The surface this binder covers is a patch of beta strands and neighbouring loops on an HMA domain-containing protein from Solitalea. It mixes hydrophobic side chains with charged and polar ones. The binder is a nanobody of 114 residues, numbered sequentially along its chain rather than by an antibody scheme.

Target: MSTLLQNRTIHIFKTNIHDQPDVNAIASALNNLPGILKWNVAIDDCDKILRIESTQTEPDEYIDLVKTLGYSCEELTF

Starting nanobody: QVQLVETGGGLVQPGGSLRLSCTASGFTSDDDLMTWYRQAPGKQRELVAVIILENDKTNYTDSVRGRFTISRDNTKNMVYLQMNSLKPEDTAVYYCNVFGDDSWGQGTQVTVSS

In silico complex, binder last:
């Protein structure tokens, strides 16, 4: 195992991922992407926040993927 | 299992200030995003503020930006929400949470009333 620090970026998005079936639909796409360490969606809030922990610093791939699956996706920038 | 205790709520006049505190225990090295949420009567819980534990970067929902400040004490398991320039629409029960965790504390009531 590496002892080096890895850069990890937390990406946070407002979405319209409404319920568990919607979460399941994006899971098959997200779980296949290299570089994603962890992700989850808070479907119980009004913003449907998607959180992705990733080794990538740019969110564009994730935004494009979620939009391609038919959901809205806007990054909350830090 | 994460355990959360929120304190610091109360009754204040519009324009007043409160500081909320959150004591968190039981989270792991995989937990990296602490949040404040609020829930007004008859509404869904909504995100207020987030802090990334790795680097203390923060963000806020638009309705509180510039008025609320999330922070934490690195030497303690404490997360804070400083609320300034409070408005009646900020009236809600406020909860802290580790993002994505199903366990919620009792929350702390904030009431802003003239």
């Amino acid at each position: 195992m590496s002892t080096l620090l890895q850069n990890r970026t937390i990406h946070i998005f407002k979405t319209n991922i409404h319920d568990q079936p919607d979460v399941n639909a994006i899971a098959s796409a997200l779980n296949n992407l290299p570089g994603i360490l962890k992700w989850n969606v808070a479907i119980d809030d009004c913003d449907k926040i998607l959180r992705i922990e990733s080794t990538q610093t740019e969110p564009d791939e994730y935004i494009d993927l979620v939009k391609t699956l038919g959901y809205s996706c806007e990054e909350l920038t830090f | 299992q994460v355990q959360l205790v929120e304190t610091g709520g109360g009754l204040v006049q519009p324009g007043g200030s409160l500081r909320l505190s959150c004591t968190a225990s039981g989270f792991t090295s995989d937990d990296d995003l602490m949040t404040w949420y609020r829930q007004a009567p008859g509404k869904q819980r909504e995100l207020v503020a987030v802090i990334i534990l790795e680097n203390d970067k923060t963000n806020y929902t638009d309705s509180v930006r510039g008025r609320f400040t999330i922070s934490r004490d690195n030497t303690k398991n404490m997360v804070y929400l400083q609320m300034n320039s409070l408005k009646p629409e900020d009236t809600a029960v406020y909860y802290c949470n580790v993002f994505g965790d199903d366990s919620w504390g009792q929350g702390t009531q904030v009431t802003v009333s003239s």

Every structure and outcome here is computed, and no binding has been measured.

At the start, the binder's CDR2 gathers around target F78, while F99 in CDR3 lies against target N40, A42, I49 and R51. CDR1 reaches target I12, K38 and R51, and the framework meets target D45, C46 and I49. Replacements are always in the binder, and each design is compared with the template, the best design so far.

T58S+F99E, in CDR2 and CDR3, ranks worse than the starting nanobody. The model cannot place this binder with confidence. T58 only grazes target F78, so losing the packing of F99 is the likelier cause, though the two replacements are not separated.

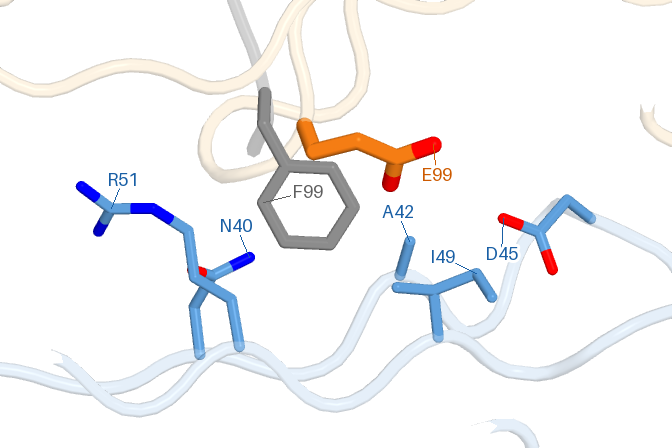
F99E, with the old side chain in gray, the new one in orange and target N40, A42, D45, I49 and R51 in blue. Throughout, dashed lines are the polar contacts of just the one model drawn; a bond that most other predictions lack is treated as absent in the text.

With N59W+G100W, the modelled interaction gets stronger. In CDR2, N59 trades a hydrogen bond to the target's T77 backbone for tryptophan packing against K14 and L76, keeping contact with F78. In CDR3, a glycine that hardly reaches target N40 becomes a ring lying across K38, W39, N40, R51 and E53. Both plausibly bury more surface, and the pair becomes the template.

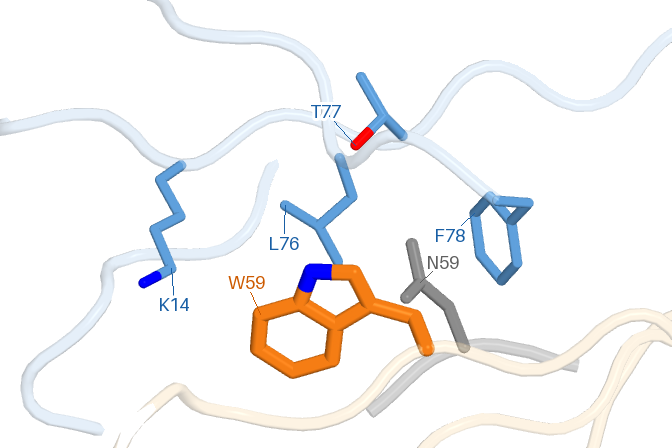
N59W beside target K14, L76, T77 and F78.

W59D+W100I ranks far worse, with no reliable pose. Aspartate puts a charge beside the hydrophobic target residues L76 and F78, and isoleucine offers less surface than tryptophan. Either could be responsible.

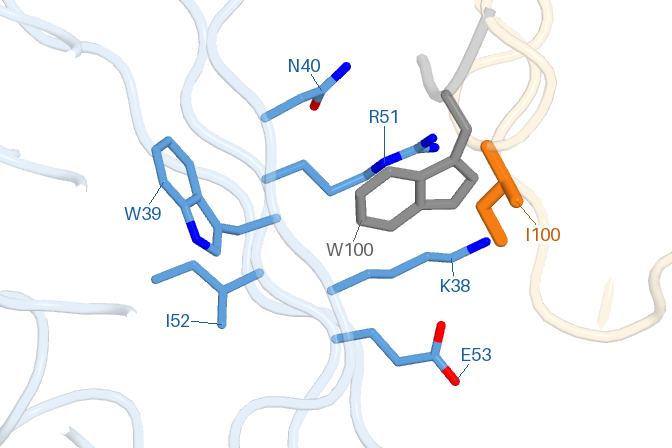
W100I, laid onto the earlier pose, with target K38, W39, N40, R51, I52 and E53.

D32N+V50I ranks better and is carried forward. In CDR1, D32 has a salt bridge to target R51 but also sits near the like charge of E53. Neutral asparagine gives up both and stays against target I10. In CDR2, the slightly larger I50 keeps valine's contact with target F78. Salt bridges also appear from binder D30 to target R8 and from binder R45 to target D45. Relief of repulsion may help, but the credit belongs to the pair.

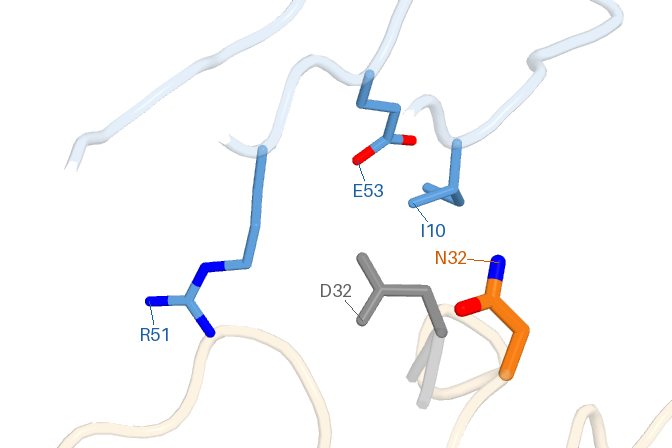
D32N with target I10, R51 and E53.

The modelled interaction weakens with I50F+F99W. F50 adds target I12 to its contact with F78. W99 leaves target I10, keeps I12 and R51, reaches I49 and makes a backbone hydrogen bond to R51. Meanwhile, binder Q44 and R45 lose contacts with target D45, so the larger rings may be shifting the binder.

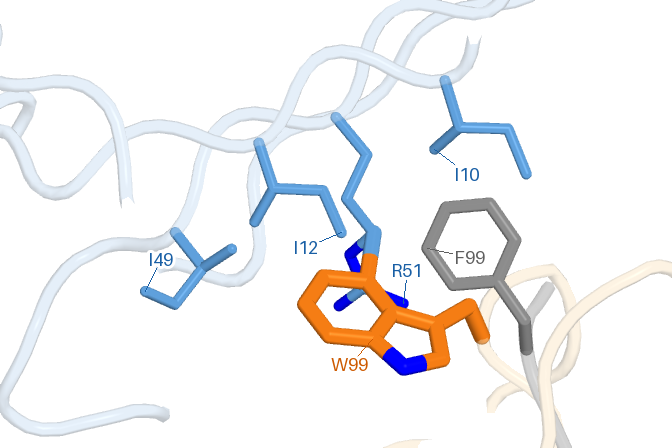
F99W among target I10, I12, I49 and R51.

D30N leaves the ranking about the same, and the template stays. The salt bridge from this CDR1 position to target R8 becomes a hydrogen bond, suggesting that the charge is dispensable.

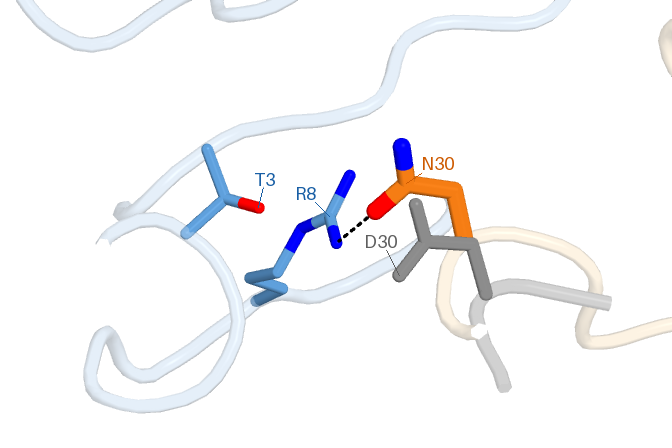
D30N near target T3 and R8.

Restoring asparagine with W59N makes the predicted interaction far weaker. N59 regains its hydrogen bond to the target's T77 backbone and still touches F78, but loses L76. More distant contacts with target R8 and D45 go too. This single replacement shows that W59 matters, probably because a small polar group cannot replace its broad packing.

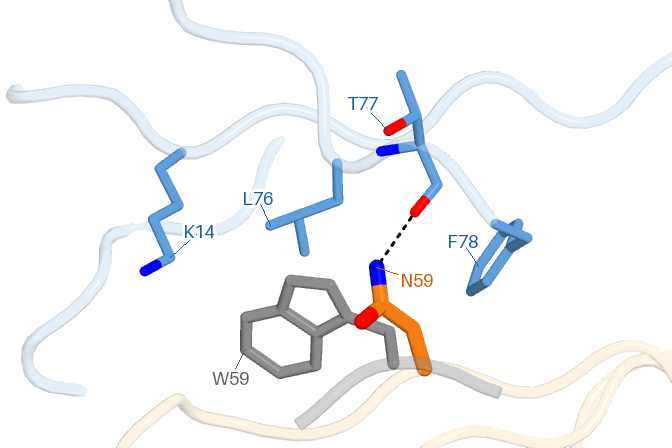
W59N with target K14, L76, T77 and F78.

L33V+I50V ranks about level with the template and is not kept. The shorter side chains retain their partners, target I10 for position 33 in CDR1 and target F78 for position 50, although some contacts with target R8, D44 and D45 disappear. Valine seems adequate at 50, which hints that D32N supplied the earlier gain.

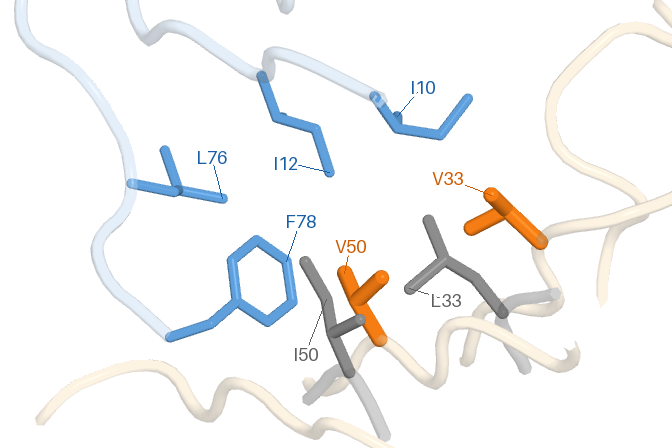
L33V+I50V beside target I10, I12, L76 and F78.

W59F ranks worse. Phenylalanine keeps target L76 and picks up I12, but loses F78, while binder D30 and Q44 lose contacts elsewhere. An aromatic ring alone is apparently insufficient, and tryptophan's larger ring system may be what spans L76 and F78.

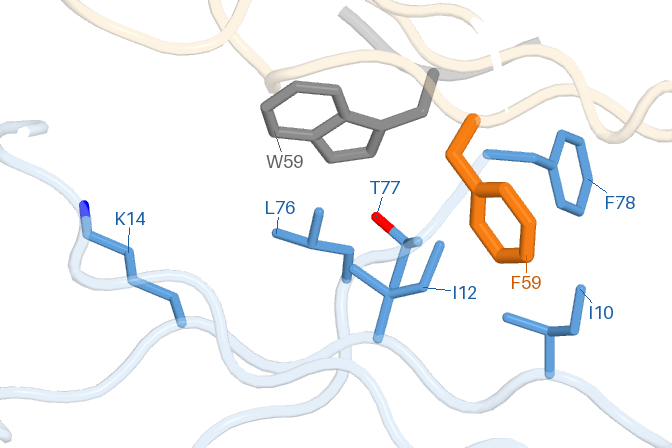
W59F among target I10, I12, K14, L76, T77 and F78.

For I50E+W100E, the predicted interaction is far weaker, and the binder finds no dependable placement. One glutamate replaces a hydrophobic partner of target F78, and the other removes the ring covering target K38, W39, N40 and R51. Burying a carboxylate is costly, and the nearby positive charges do not rescue this pair.

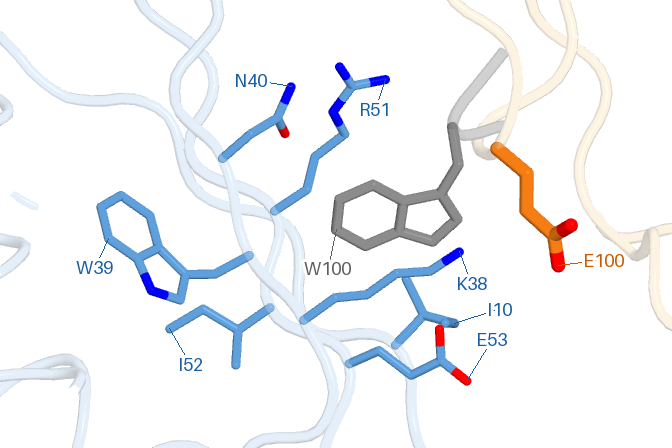
W100E, laid onto the earlier pose, with target residues including K38, W39, N40 and R51.

F99P ranks far better and becomes the template. Proline gives up phenylalanine's packing on target I10 and I12, keeps R51 and gains a backbone hydrogen bond to N40. That bond must use its carbonyl, since proline has no amide hydrogen. In CDR1, D30 gains a backbone hydrogen bond to target K38, N32 bonds to E53 and L33 reaches I12, while two framework contacts are lost. Proline's restricted backbone may hold CDR3 in a favorable shape, and its compact ring may let the binder settle differently.

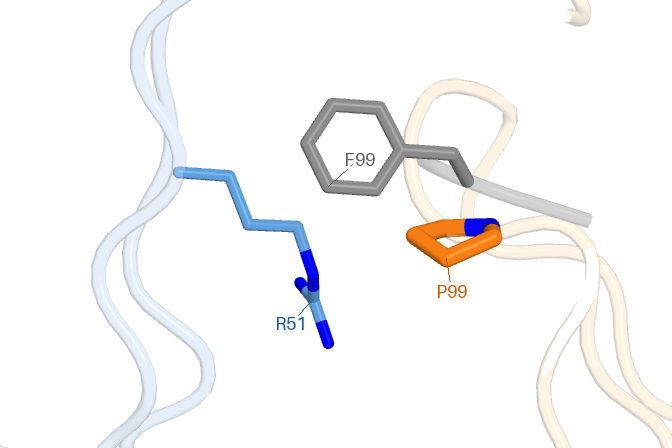
F99P beside target R51, with the old binder laid onto the new pose.

I50T+T58P weakens the modelled interaction. Threonine keeps target F78 but loses I12, which I50 touches in this template. Position 58 only brushes F78 before and after. The cost could come from a hydroxyl at a hydrophobic site or from proline constraining CDR2.

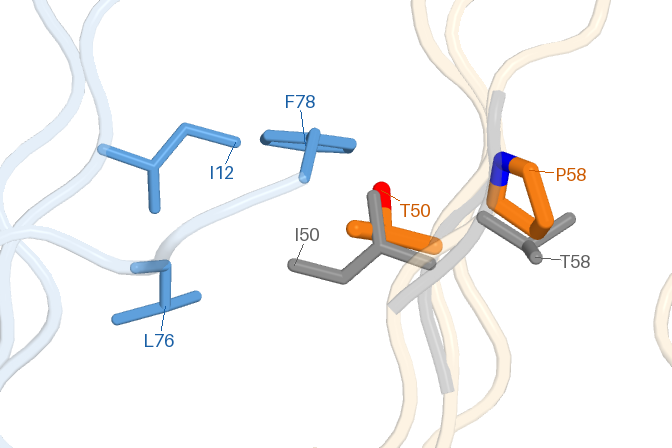
I50T+T58P near target I12, L76 and F78.

T35D+I52L strengthens the modelled interaction, and both replacements enter the template. In CDR1, T35 has no consistent partner, whereas D35 forms a salt bridge to target R51. In CDR2, leucine lies against target F78 just as isoleucine does. Binder L33 loses target I12. The salt bridge is the more obvious explanation, though it is not tested alone.

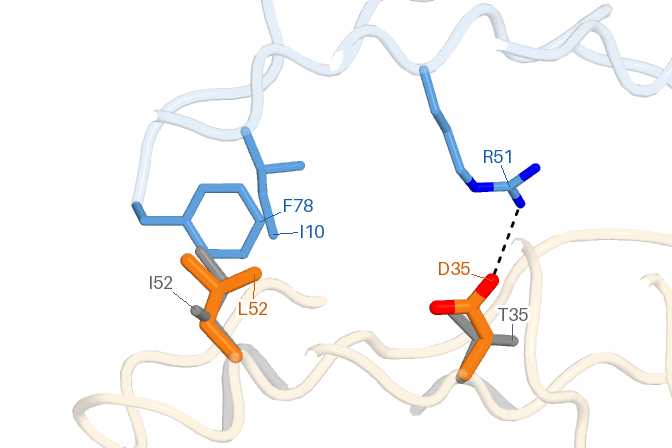
T35D+I52L with target I10, R51 and F78.

D35T+W100G ranks far worse. Neither restored residue holds a lasting contact, so the salt bridge to target R51 goes, along with the packing across target K38, W39, N40, R51, I52 and E53. Binder D30, Y37 and E46 also lose contacts. The damage cannot be divided between the two replacements.

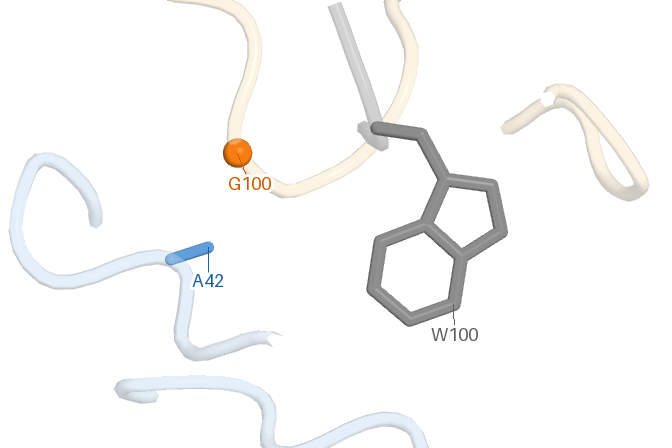
W100G near target A42, with the old binder laid onto the new pose.

With W59L+W100I, the predicted interaction becomes far weaker. L59 touches target L76, T77 and F78 but loses K14, while I100 keeps only K38 from tryptophan's wide footprint. Binder I50 also loses target F78. Both new side chains are hydrophobic, which suggests that size and shape matter at one or both sites.

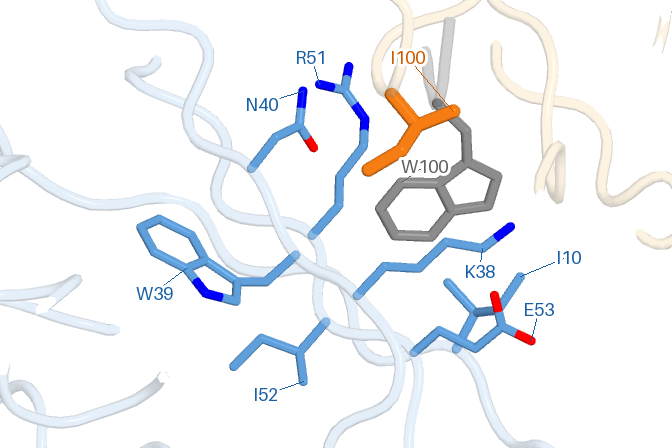
W100I with target residues including K38, W39, N40, R51, I52 and E53.

I50F, this time alone, ranks far worse. Phenylalanine touches target I12 and F78 just as isoleucine does, while binder W59 loses target K14 and Q44 gains a hydrogen bond to the target's D44 backbone. These changes do little to explain so large a drop, though crowding within CDR2 is possible.

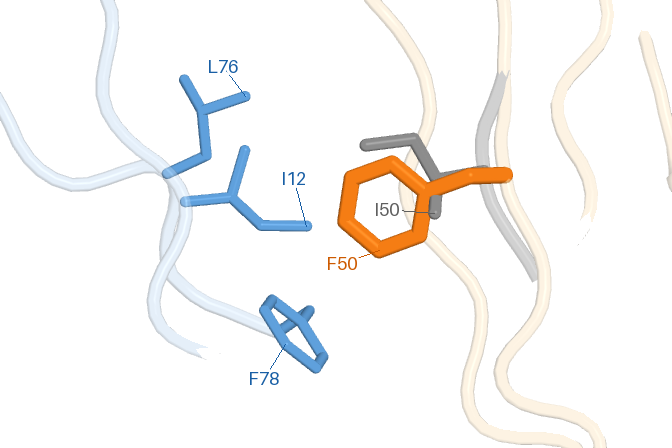
I50F beside target I12, L76 and F78.

The best design overall is the template carrying D32N+T35D+V50I+I52L+N59W+F99P+G100W. It ranks far better than the start, and its interface is predicted with confidence.

Final nanobody: QVQLVETGGGLVQPGGSLRLSCTASGFTSDDNLMDWYRQAPGKQRELVAIILLENDKTWYTDSVRGRFTISRDNTKNMVYLQMNSLKPEDTAVYYCNVPWDDSWGQGTQVTVSS

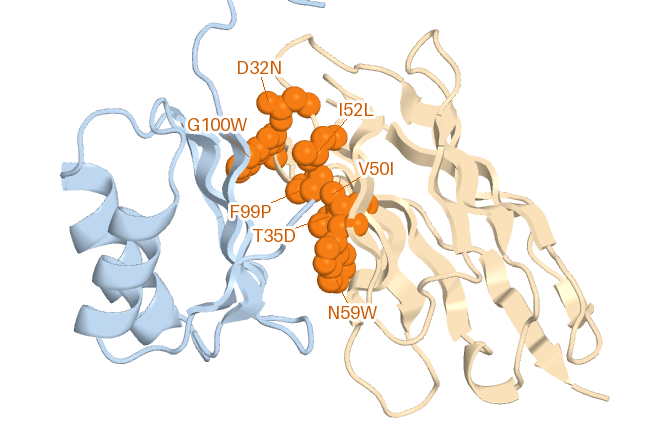
The final complex, with the target in pale blue, the binder in pale orange and side chains that differ from the start as orange spheres.

The predictions favor a binder that covers two areas of this target with broad rings. Over target K14, L76 and F78, they favor tryptophan at binder position 59, where both asparagine and phenylalanine fare worse. Over the target strands bearing K38 to N40 and R51 to E53, they favor tryptophan at 100, although that position is only ever changed alongside another. Next to it, proline at 99 is strongly preferred to phenylalanine.

Around target F78, modest aliphatic side chains suit the models: isoleucine or valine at binder position 50, and leucine or isoleucine at 52. On evidence from paired replacements, the favored polar arrangement is aspartate at 35 facing target R51 and neutral asparagine at 32 beside target E53. The charge at 30 appears optional, and the unchanged framework continues to hold target D45, C46 and I49.

The predictions argue against phenylalanine at 50 and against shrinking either tryptophan. They also caution against acidic side chains at 50, 59, 99 and 100, since every design containing one loses its confident pose, though always with a second replacement present.